Designing a nanobody against a bacterial ArsR-type protein

The target is a bacterial HTH arsR-type domain-containing protein: MNSIFKALADPTRRKVLELLRERPMTAGELADRFPVSRPTMSAHFAVLKEADLIDSLKIGTTITYQLKLTVLEDALLGFARLFSPTAEEPATPRTDPTPPQEGTTK

The starting binder is a nanobody, numbered sequentially rather than by an antibody scheme: QVQLVESGGGLVQPGGSLRLSCVASGFNFSGVFLDIMGWFRQAPGKEREGLSRIPLNRPDRTSYSDSVKGRFTISRDNAKNTVYLQMNSLKPEDTAVYYCARLVFTLSSLEFSYYWGQGTQVTVSS

Backbone model:
Amino acid sequence: MNSIFKALADPTRRKVLELLRERPMTAGELADRFPVSRPTMSAHFAVLKEADLIDSLKIGTTITYQLKLTVLEDALLGFARLFSPTAEEPATPRTDPTPPQEGTTK
Amino acid sequence: QVQLVESGGGLVQPGGSLRLSCVASGFNFSGVFLDIMGWFRQAPGKEREGLSRIPLNRPDRTSYSDSVKGRFTISRDNAKNTVYLQMNSLKPEDTAVYYCARLVFTLSSLEFSYYWGQGTQVTVSS
């Protein structure tokens, strides 16, 4: 969860995920979309892979990345529960106080 | 302009059924990664209560509160941009204003945006 949050903090990585939502893309195709070095892009891909947001498939010397959309959606649903009104399944009984209540958040 | 319009409320006897509809319009967001519609209700003197939600791209992740589980069913019709709440075995304690809500997340803003309908009255009278 915290690794996903860190992965989404960078605007380049967010754009990579938006591109991959449309279709899988090679490392070269992705890197060509950005005005940064190839080693910098490779570091971005590594962060996204470590967060389990993308998969890679290597065929020969070509690496193709694919978005793990269900992983991203499940993480976002977890965030929605934390920051939304009490709209989801009722919390299981706990000794700890529950933080959220009716709220409008951006 | 984003709009949610509820309908289908009214007066019903205990044990009866109603089906609420929520028509969504003006939702034209790019880069949407999460899009959830849900139903809430608010009885006089009480806080707004979440009842059910359906992630539009992941209906397998639909959820219900314990107070309505087994009696209420959320469903959707994408062709009509409509979400329904089928309410069965209604009880007087189900009397409330029922609200449709939509929650949208985009990567460009990194924000959850909430949208609410105007509400529809449901009265279960013994």

Every structure and every effect on binding here is a computational prediction, not a measurement.

Does changing binder Phe112 to Ile strengthen or weaken the complex? It is predicted to weaken it. The ring, in CDR3, rests against target Phe79 and Ala80, whereas Ile only grazes target Leu82 in a shifted pose. The lost packing is the likely cost.

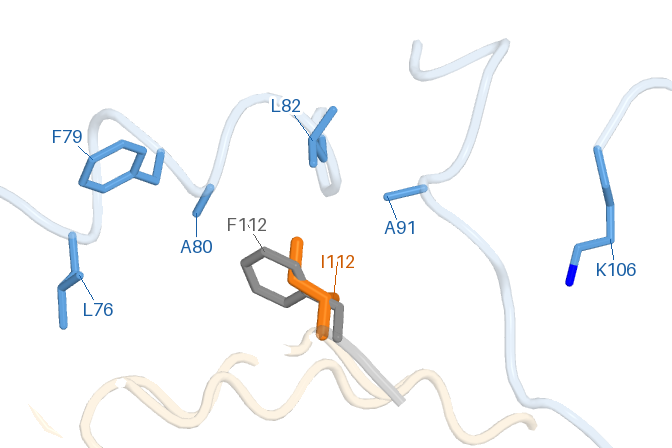
Phe112 to Ile, with the old side chain gray, the new one orange and target residues, including Phe79, Ala80 and Leu82, blue. The close-ups each come from a single predicted structure, whose polar contacts are dashed; the text goes by what most predictions agree on, which may be fewer bonds.

If the binder takes Arg61 to Val, Phe105 to Met and Tyr114 to Lys, does binding suffer? Yes, predicted binding suffers greatly. In the baseline, the best design so far, CDR2's Arg61 forms a salt bridge with target Asp74, while CDR3's Phe105 and Tyr114 meet target Leu76 and Pro85. The variant cannot be placed reliably, so its contacts are unknown.

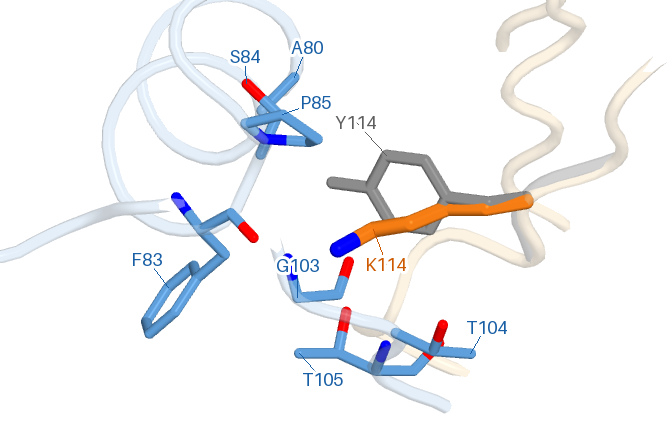
Tyr114 to Lys near target Pro85, with the variant laid onto the earlier pose.

Would binder Glu111 to Gln count as affinity maturation? No, predicted affinity stays about flat. This CDR3 residue only brushes target Lys106, and Gln finds no lasting partner, so little seems to be at stake.

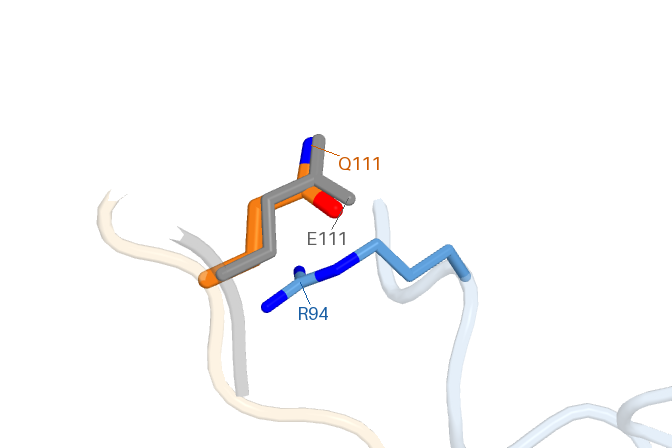
Glu111 to Gln with target Arg94, the old binder laid onto the new pose.

Do binder Leu34 to Ile, Phe105 to Ala and Phe112 to Tyr strengthen or weaken the complex? They weaken it sharply in the prediction, leaving no trustworthy pose. Leu34 in CDR1 and the two rings together cover target Leu76, Leu77, Phe79 and Ala80. Disturbing so much hydrophobic packing at once may be the cause.

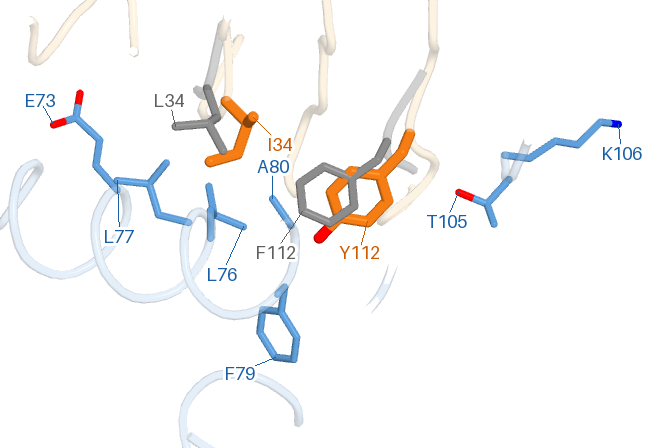
Phe112 to Tyr and Leu34 to Ile near target Leu76, Leu77 and Phe79, laid onto the earlier pose.

Would binding suffer from binder Phe112 to Val alone? Yes, it is expected to. Val keeps no stable contact and is probably too short to reach target Phe79 and Ala80. New packing between binder Leu103 and target Leu82 apparently fails to compensate.

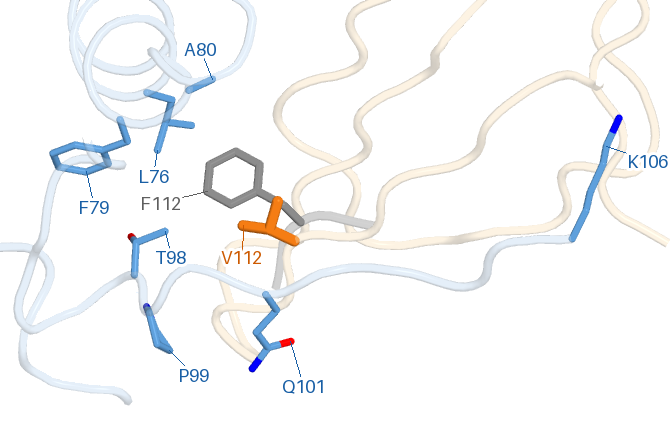
Phe112 to Val near target Leu76, Phe79 and Ala80.

Do binder Val32 to Leu, Pro55 to Tyr and Leu110 to Asp mature affinity? No, they erode predicted affinity. Leu32 in CDR1 keeps the backbone hydrogen bond to target Arg21, Tyr55 in CDR2 adds contact with target Glu73, and Asp110 in CDR3 gains a salt bridge to target Arg14. However, binder Arg58 loses target Thr70 and Asp74 as the pose moves, which may help offset those gains.

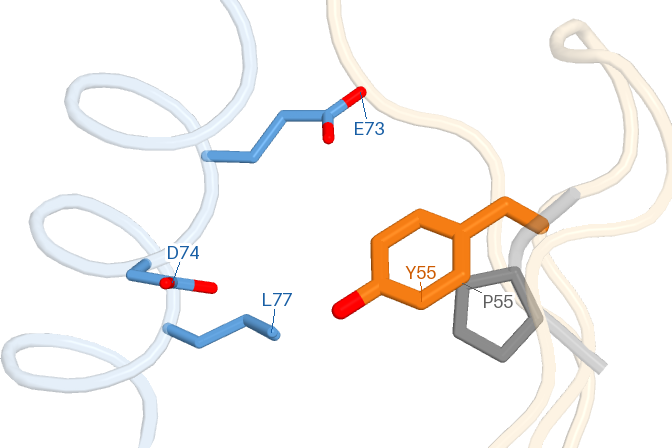
Pro55 to Tyr beside target Glu73, Asp74 and Leu77.

Is the complex stronger or weaker with Arg53 to Gln, Pro55 to Ile and Arg61 to Ser in the binder's CDR2? It is modelled as weaker. Position 53 makes only glancing contacts either way, but positions 55 and 61 stop packing against target Leu77. Ser also lacks the charge to pair with target Asp74, another plausible cost.

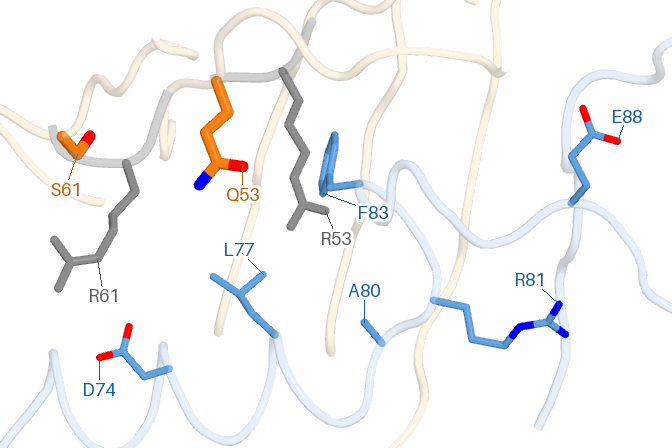
Arg53 to Gln and Arg61 to Ser near target Asp74, Leu77 and Phe83.

If the binder takes Ile36 to Phe, Arg53 to Lys and Arg61 to Gly, does binding suffer? Yes, computed binding falls. The larger Phe36 in CDR1 extends from target Leu77 to Glu73 and Leu76, while Lys53 stays marginal. The Arg61 salt bridge disappears, though, and binder Phe33 and Leu34 lose some packing, perhaps displaced by the new ring.

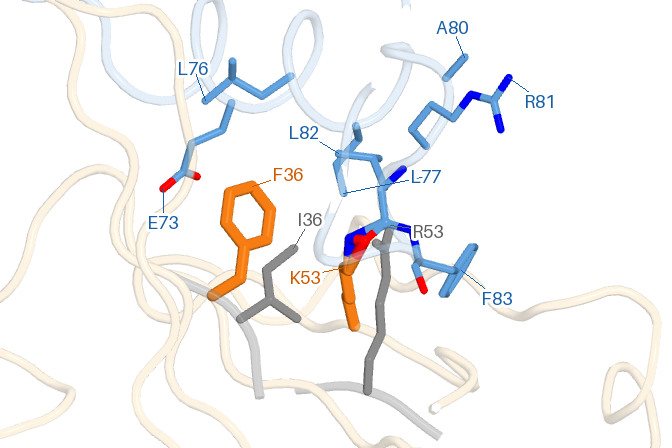
Arg53 to Lys and Ile36 to Phe near target Glu73, Leu76, Leu77 and Arg81.

Would binder Arg53 to Asn, Phe112 to Glu and Tyr114 to Val mature affinity? No, predicted affinity is roughly unchanged. Asn53 remains peripheral, Val114 still meets target Pro85, and Glu112 gives up the ring's packing. New contacts from binder Phe33 to target Leu76 and binder Leu107 to target Leu72 may compensate, so losing this ring is not always costly.

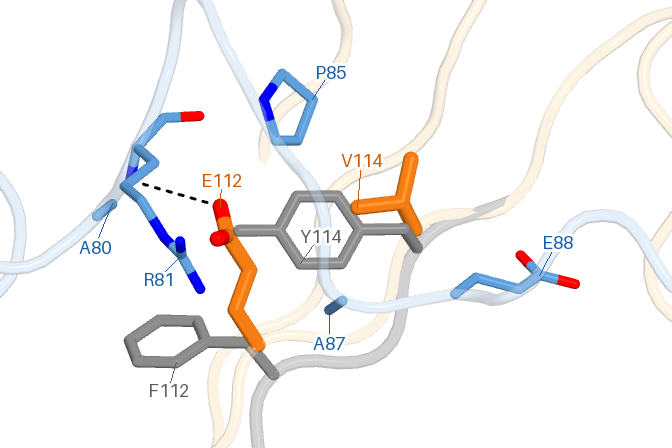
Phe112 to Glu and Tyr114 to Val near target Ala80 and Pro85, the old binder laid onto the new pose.

Does binder Pro55 to Leu strengthen or weaken the complex? It strengthens the predicted complex, and this design becomes the baseline. Leu keeps proline's contact with target Leu77 and also reaches target Glu73. As the pose adjusts, binder Phe33 gains target Leu76 and framework Phe40 gains target Leu82. The longer nonpolar side chain probably fits this helix better. Tyr reaches the same residues, but its companion replacements obscure its own effect.

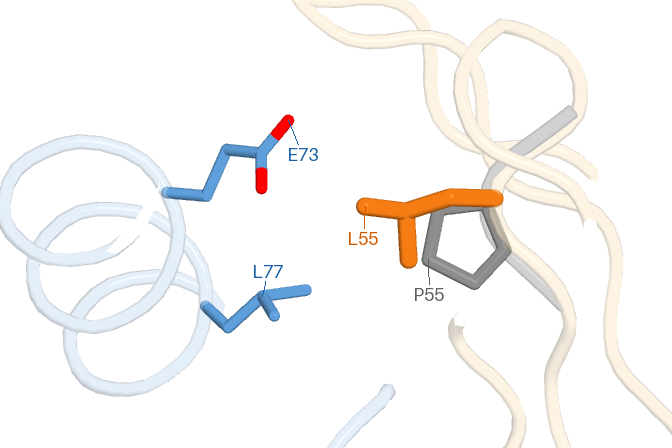
Pro55 to Leu beside target Glu73 and Leu77, the old binder laid onto the new pose.

Would binding suffer from binder Ile36 to Ala, Asp60 to Gly and Val104 to Thr? No, predicted binding improves, and all three join the baseline. Ala36 withdraws from target Leu77, while binder Leu34 gains target Glu73 and Leu77 and binder Phe112 gains target Leu76. Less bulk may let these residues settle closer, though positions 60 and 104, which have no regular target partner, could contribute indirectly.

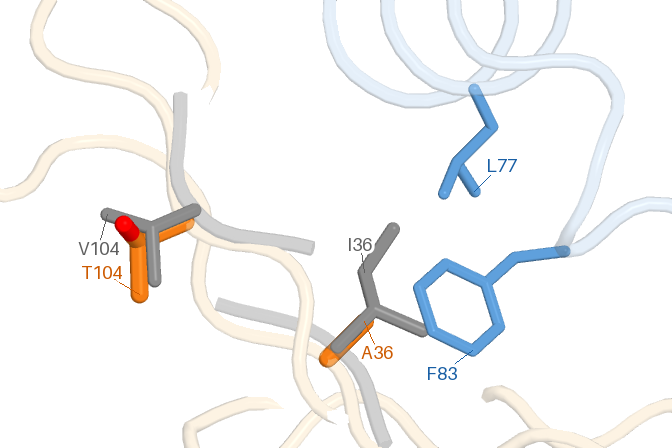
Ile36 to Ala and Val104 to Thr with target Leu77 and Phe83.

Are binder Arg58 to Gln, Phe112 to Leu and Tyr115 to Thr affinity-maturing? No, predicted affinity drops steeply. In CDR2, Gln58 reduces a salt bridge with target Glu73 to a hydrogen bond. In CDR3, Leu112 loses target Leu76, Phe79 and Ala80, and Thr115 loses target Glu102. Binder Phe33 also sheds contacts, suggesting disruption across the interface.

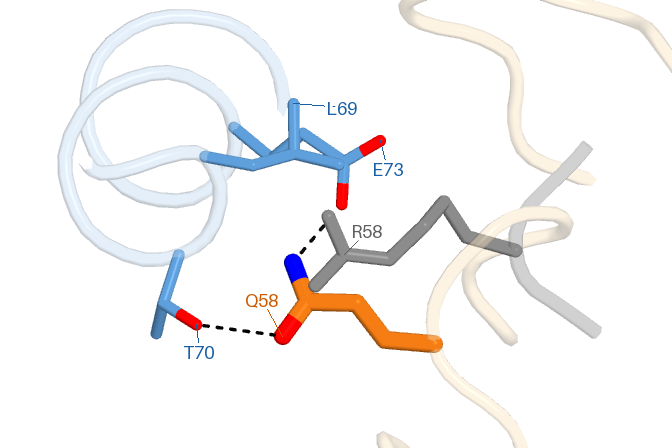
Arg58 to Gln near target Leu69, Thr70 and Glu73.

Do binder Phe29 to Asp, Arg58 to Ser and Thr106 to Ile strengthen or weaken the complex? They are predicted to strengthen it, and all are carried forward. Ser58 trades arginine's salt bridge and packing for hydrogen bonds to target Arg21 and Glu73, and binder Asn57 gains a backbone hydrogen bond to that same Arg21. A small polar residue may suit this spot. Positions 29 and 106 make no persistent target contact, but this step cannot separate their effects from serine's.

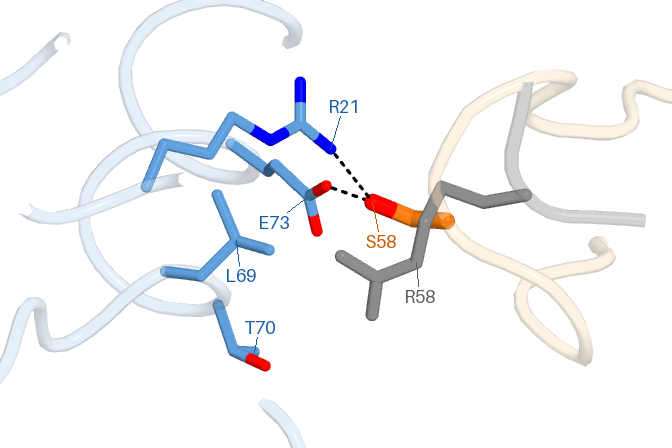
Arg58 to Ser near target Arg21, Thr70 and Glu73.

If the binder takes Ala36 to Val, Pro59 to Gly and Tyr114 to Glu, does binding suffer? No, predicted binding holds about steady, and the baseline stays. Val36 loses packing with target Phe83, Glu114 loses target Ala80, and position 59 remains unengaged. Those contacts appear dispensable in this combination.

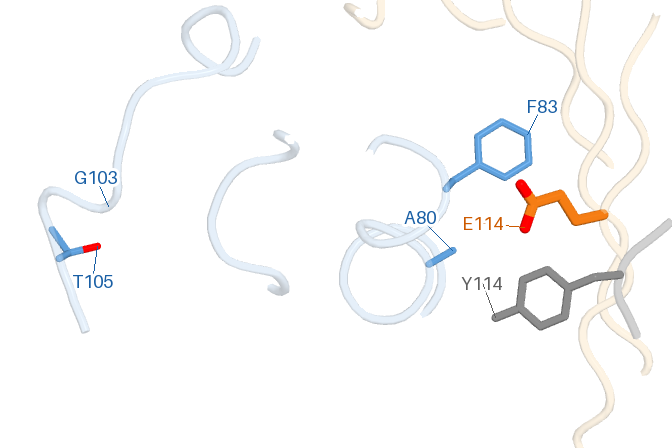
Tyr114 to Glu near target Ala80 and Phe83.

Would binder Leu34 to Gln mature affinity? No, it severely erodes predicted affinity. Leu lies across target Glu73, Leu76 and Leu77, while Gln keeps only Leu76, and binder Asn57 and Ser58 lose their bonds to target Arg21. A polar amide is probably a poor match for this largely hydrophobic patch.

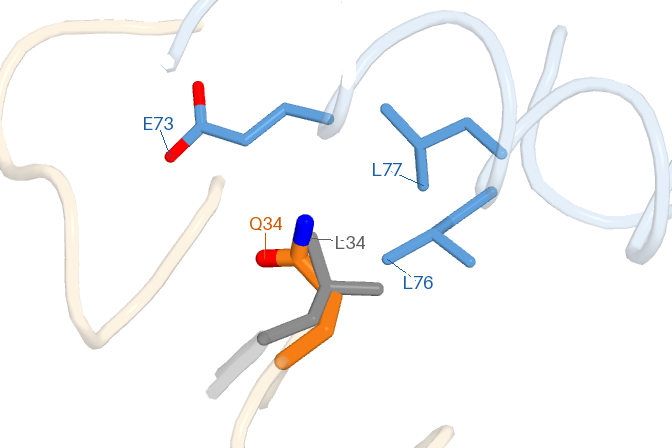
Leu34 to Gln beside target Glu73, Leu76 and Leu77.

Does binder Leu110 to Asp alone strengthen or weaken the complex? It weakens the modelled complex. Both side chains lie against target Arg14, and this time Asp forms no salt bridge. The contacts do not explain the loss, although stripping water from an unpaired charge could.

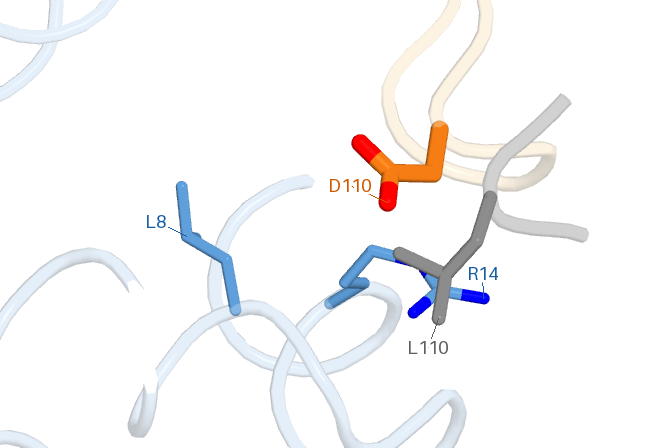
Leu110 to Asp near target Leu8 and Arg14.

Would binding suffer from binder Arg61 to Lys, Phe105 to Leu and Leu110 to Gly? Yes, predicted binding suffers heavily. Arg61 pairs with both target Glu73 and Asp74, whereas Lys keeps only the Glu73 bridge and hydrogen-bonds to target Thr70. Leu105 still meets target Leu76, but Gly110 has no side chain to offer target Arg14. These losses may add up.

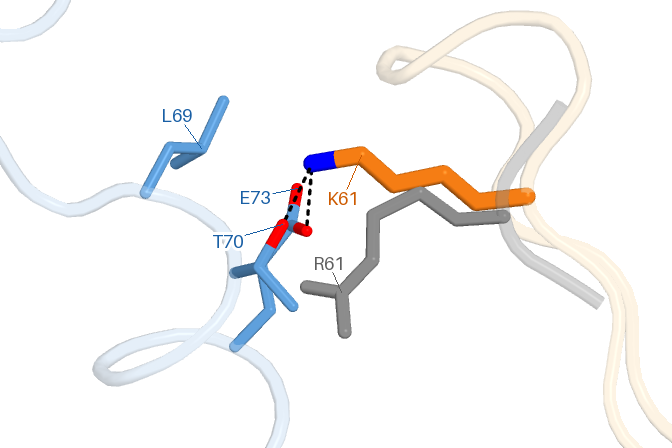
Arg61 to Lys near target Thr70 and Glu73, the old binder laid onto the new pose.

The best design, predicted to bind far better than the start, carries Phe29 to Asp, Ile36 to Ala, Pro55 to Leu, Arg58 to Ser, Asp60 to Gly, Val104 to Thr and Thr106 to Ile: QVQLVESGGGLVQPGGSLRLSCVASGFNDSGVFLDAMGWFRQAPGKEREGLSRILLNSPGRTSYSDSVKGRFTISRDNAKNTVYLQMNSLKPEDTAVYYCARLTFILSSLEFSYYWGQGTQVTVSS

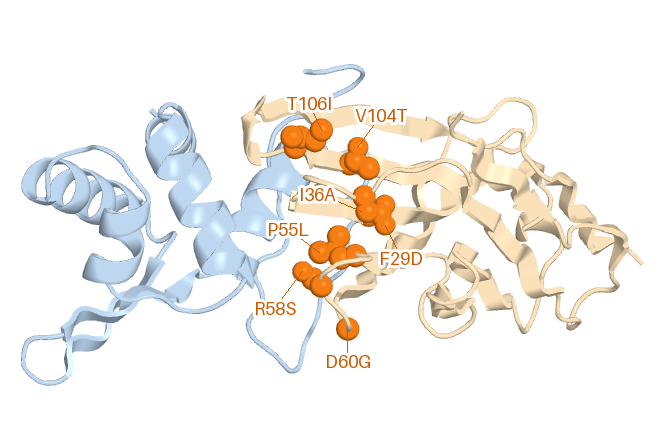
The final complex, with the target pale blue, the binder pale orange and side chains that differ from the start as orange spheres.

For this target, the predictions favor hydrophobic cover of the helical surface around its Leu76 and Leu77, supplied by binder Phe33, Leu34, Leu55, Phe105 and Phe112. Single replacements support Leu34, Leu55 and Phe112 most directly. Binder Leu107 and Leu110 add nonpolar packing around target Arg14.

Among polar contacts, they favor binder Arg61 facing target Glu73 and Asp74, and a small hydrogen-bonding residue at binder position 58 beside target Arg21. These preferences, like that for a small side chain at binder position 36, come from combined replacements and are less certain.

In the binder, the predictions argue against a polar residue at 34, Asp at 110, a lone swap of the ring at 112 for a branched aliphatic side chain, and combinations that remove Arg61 or Phe105.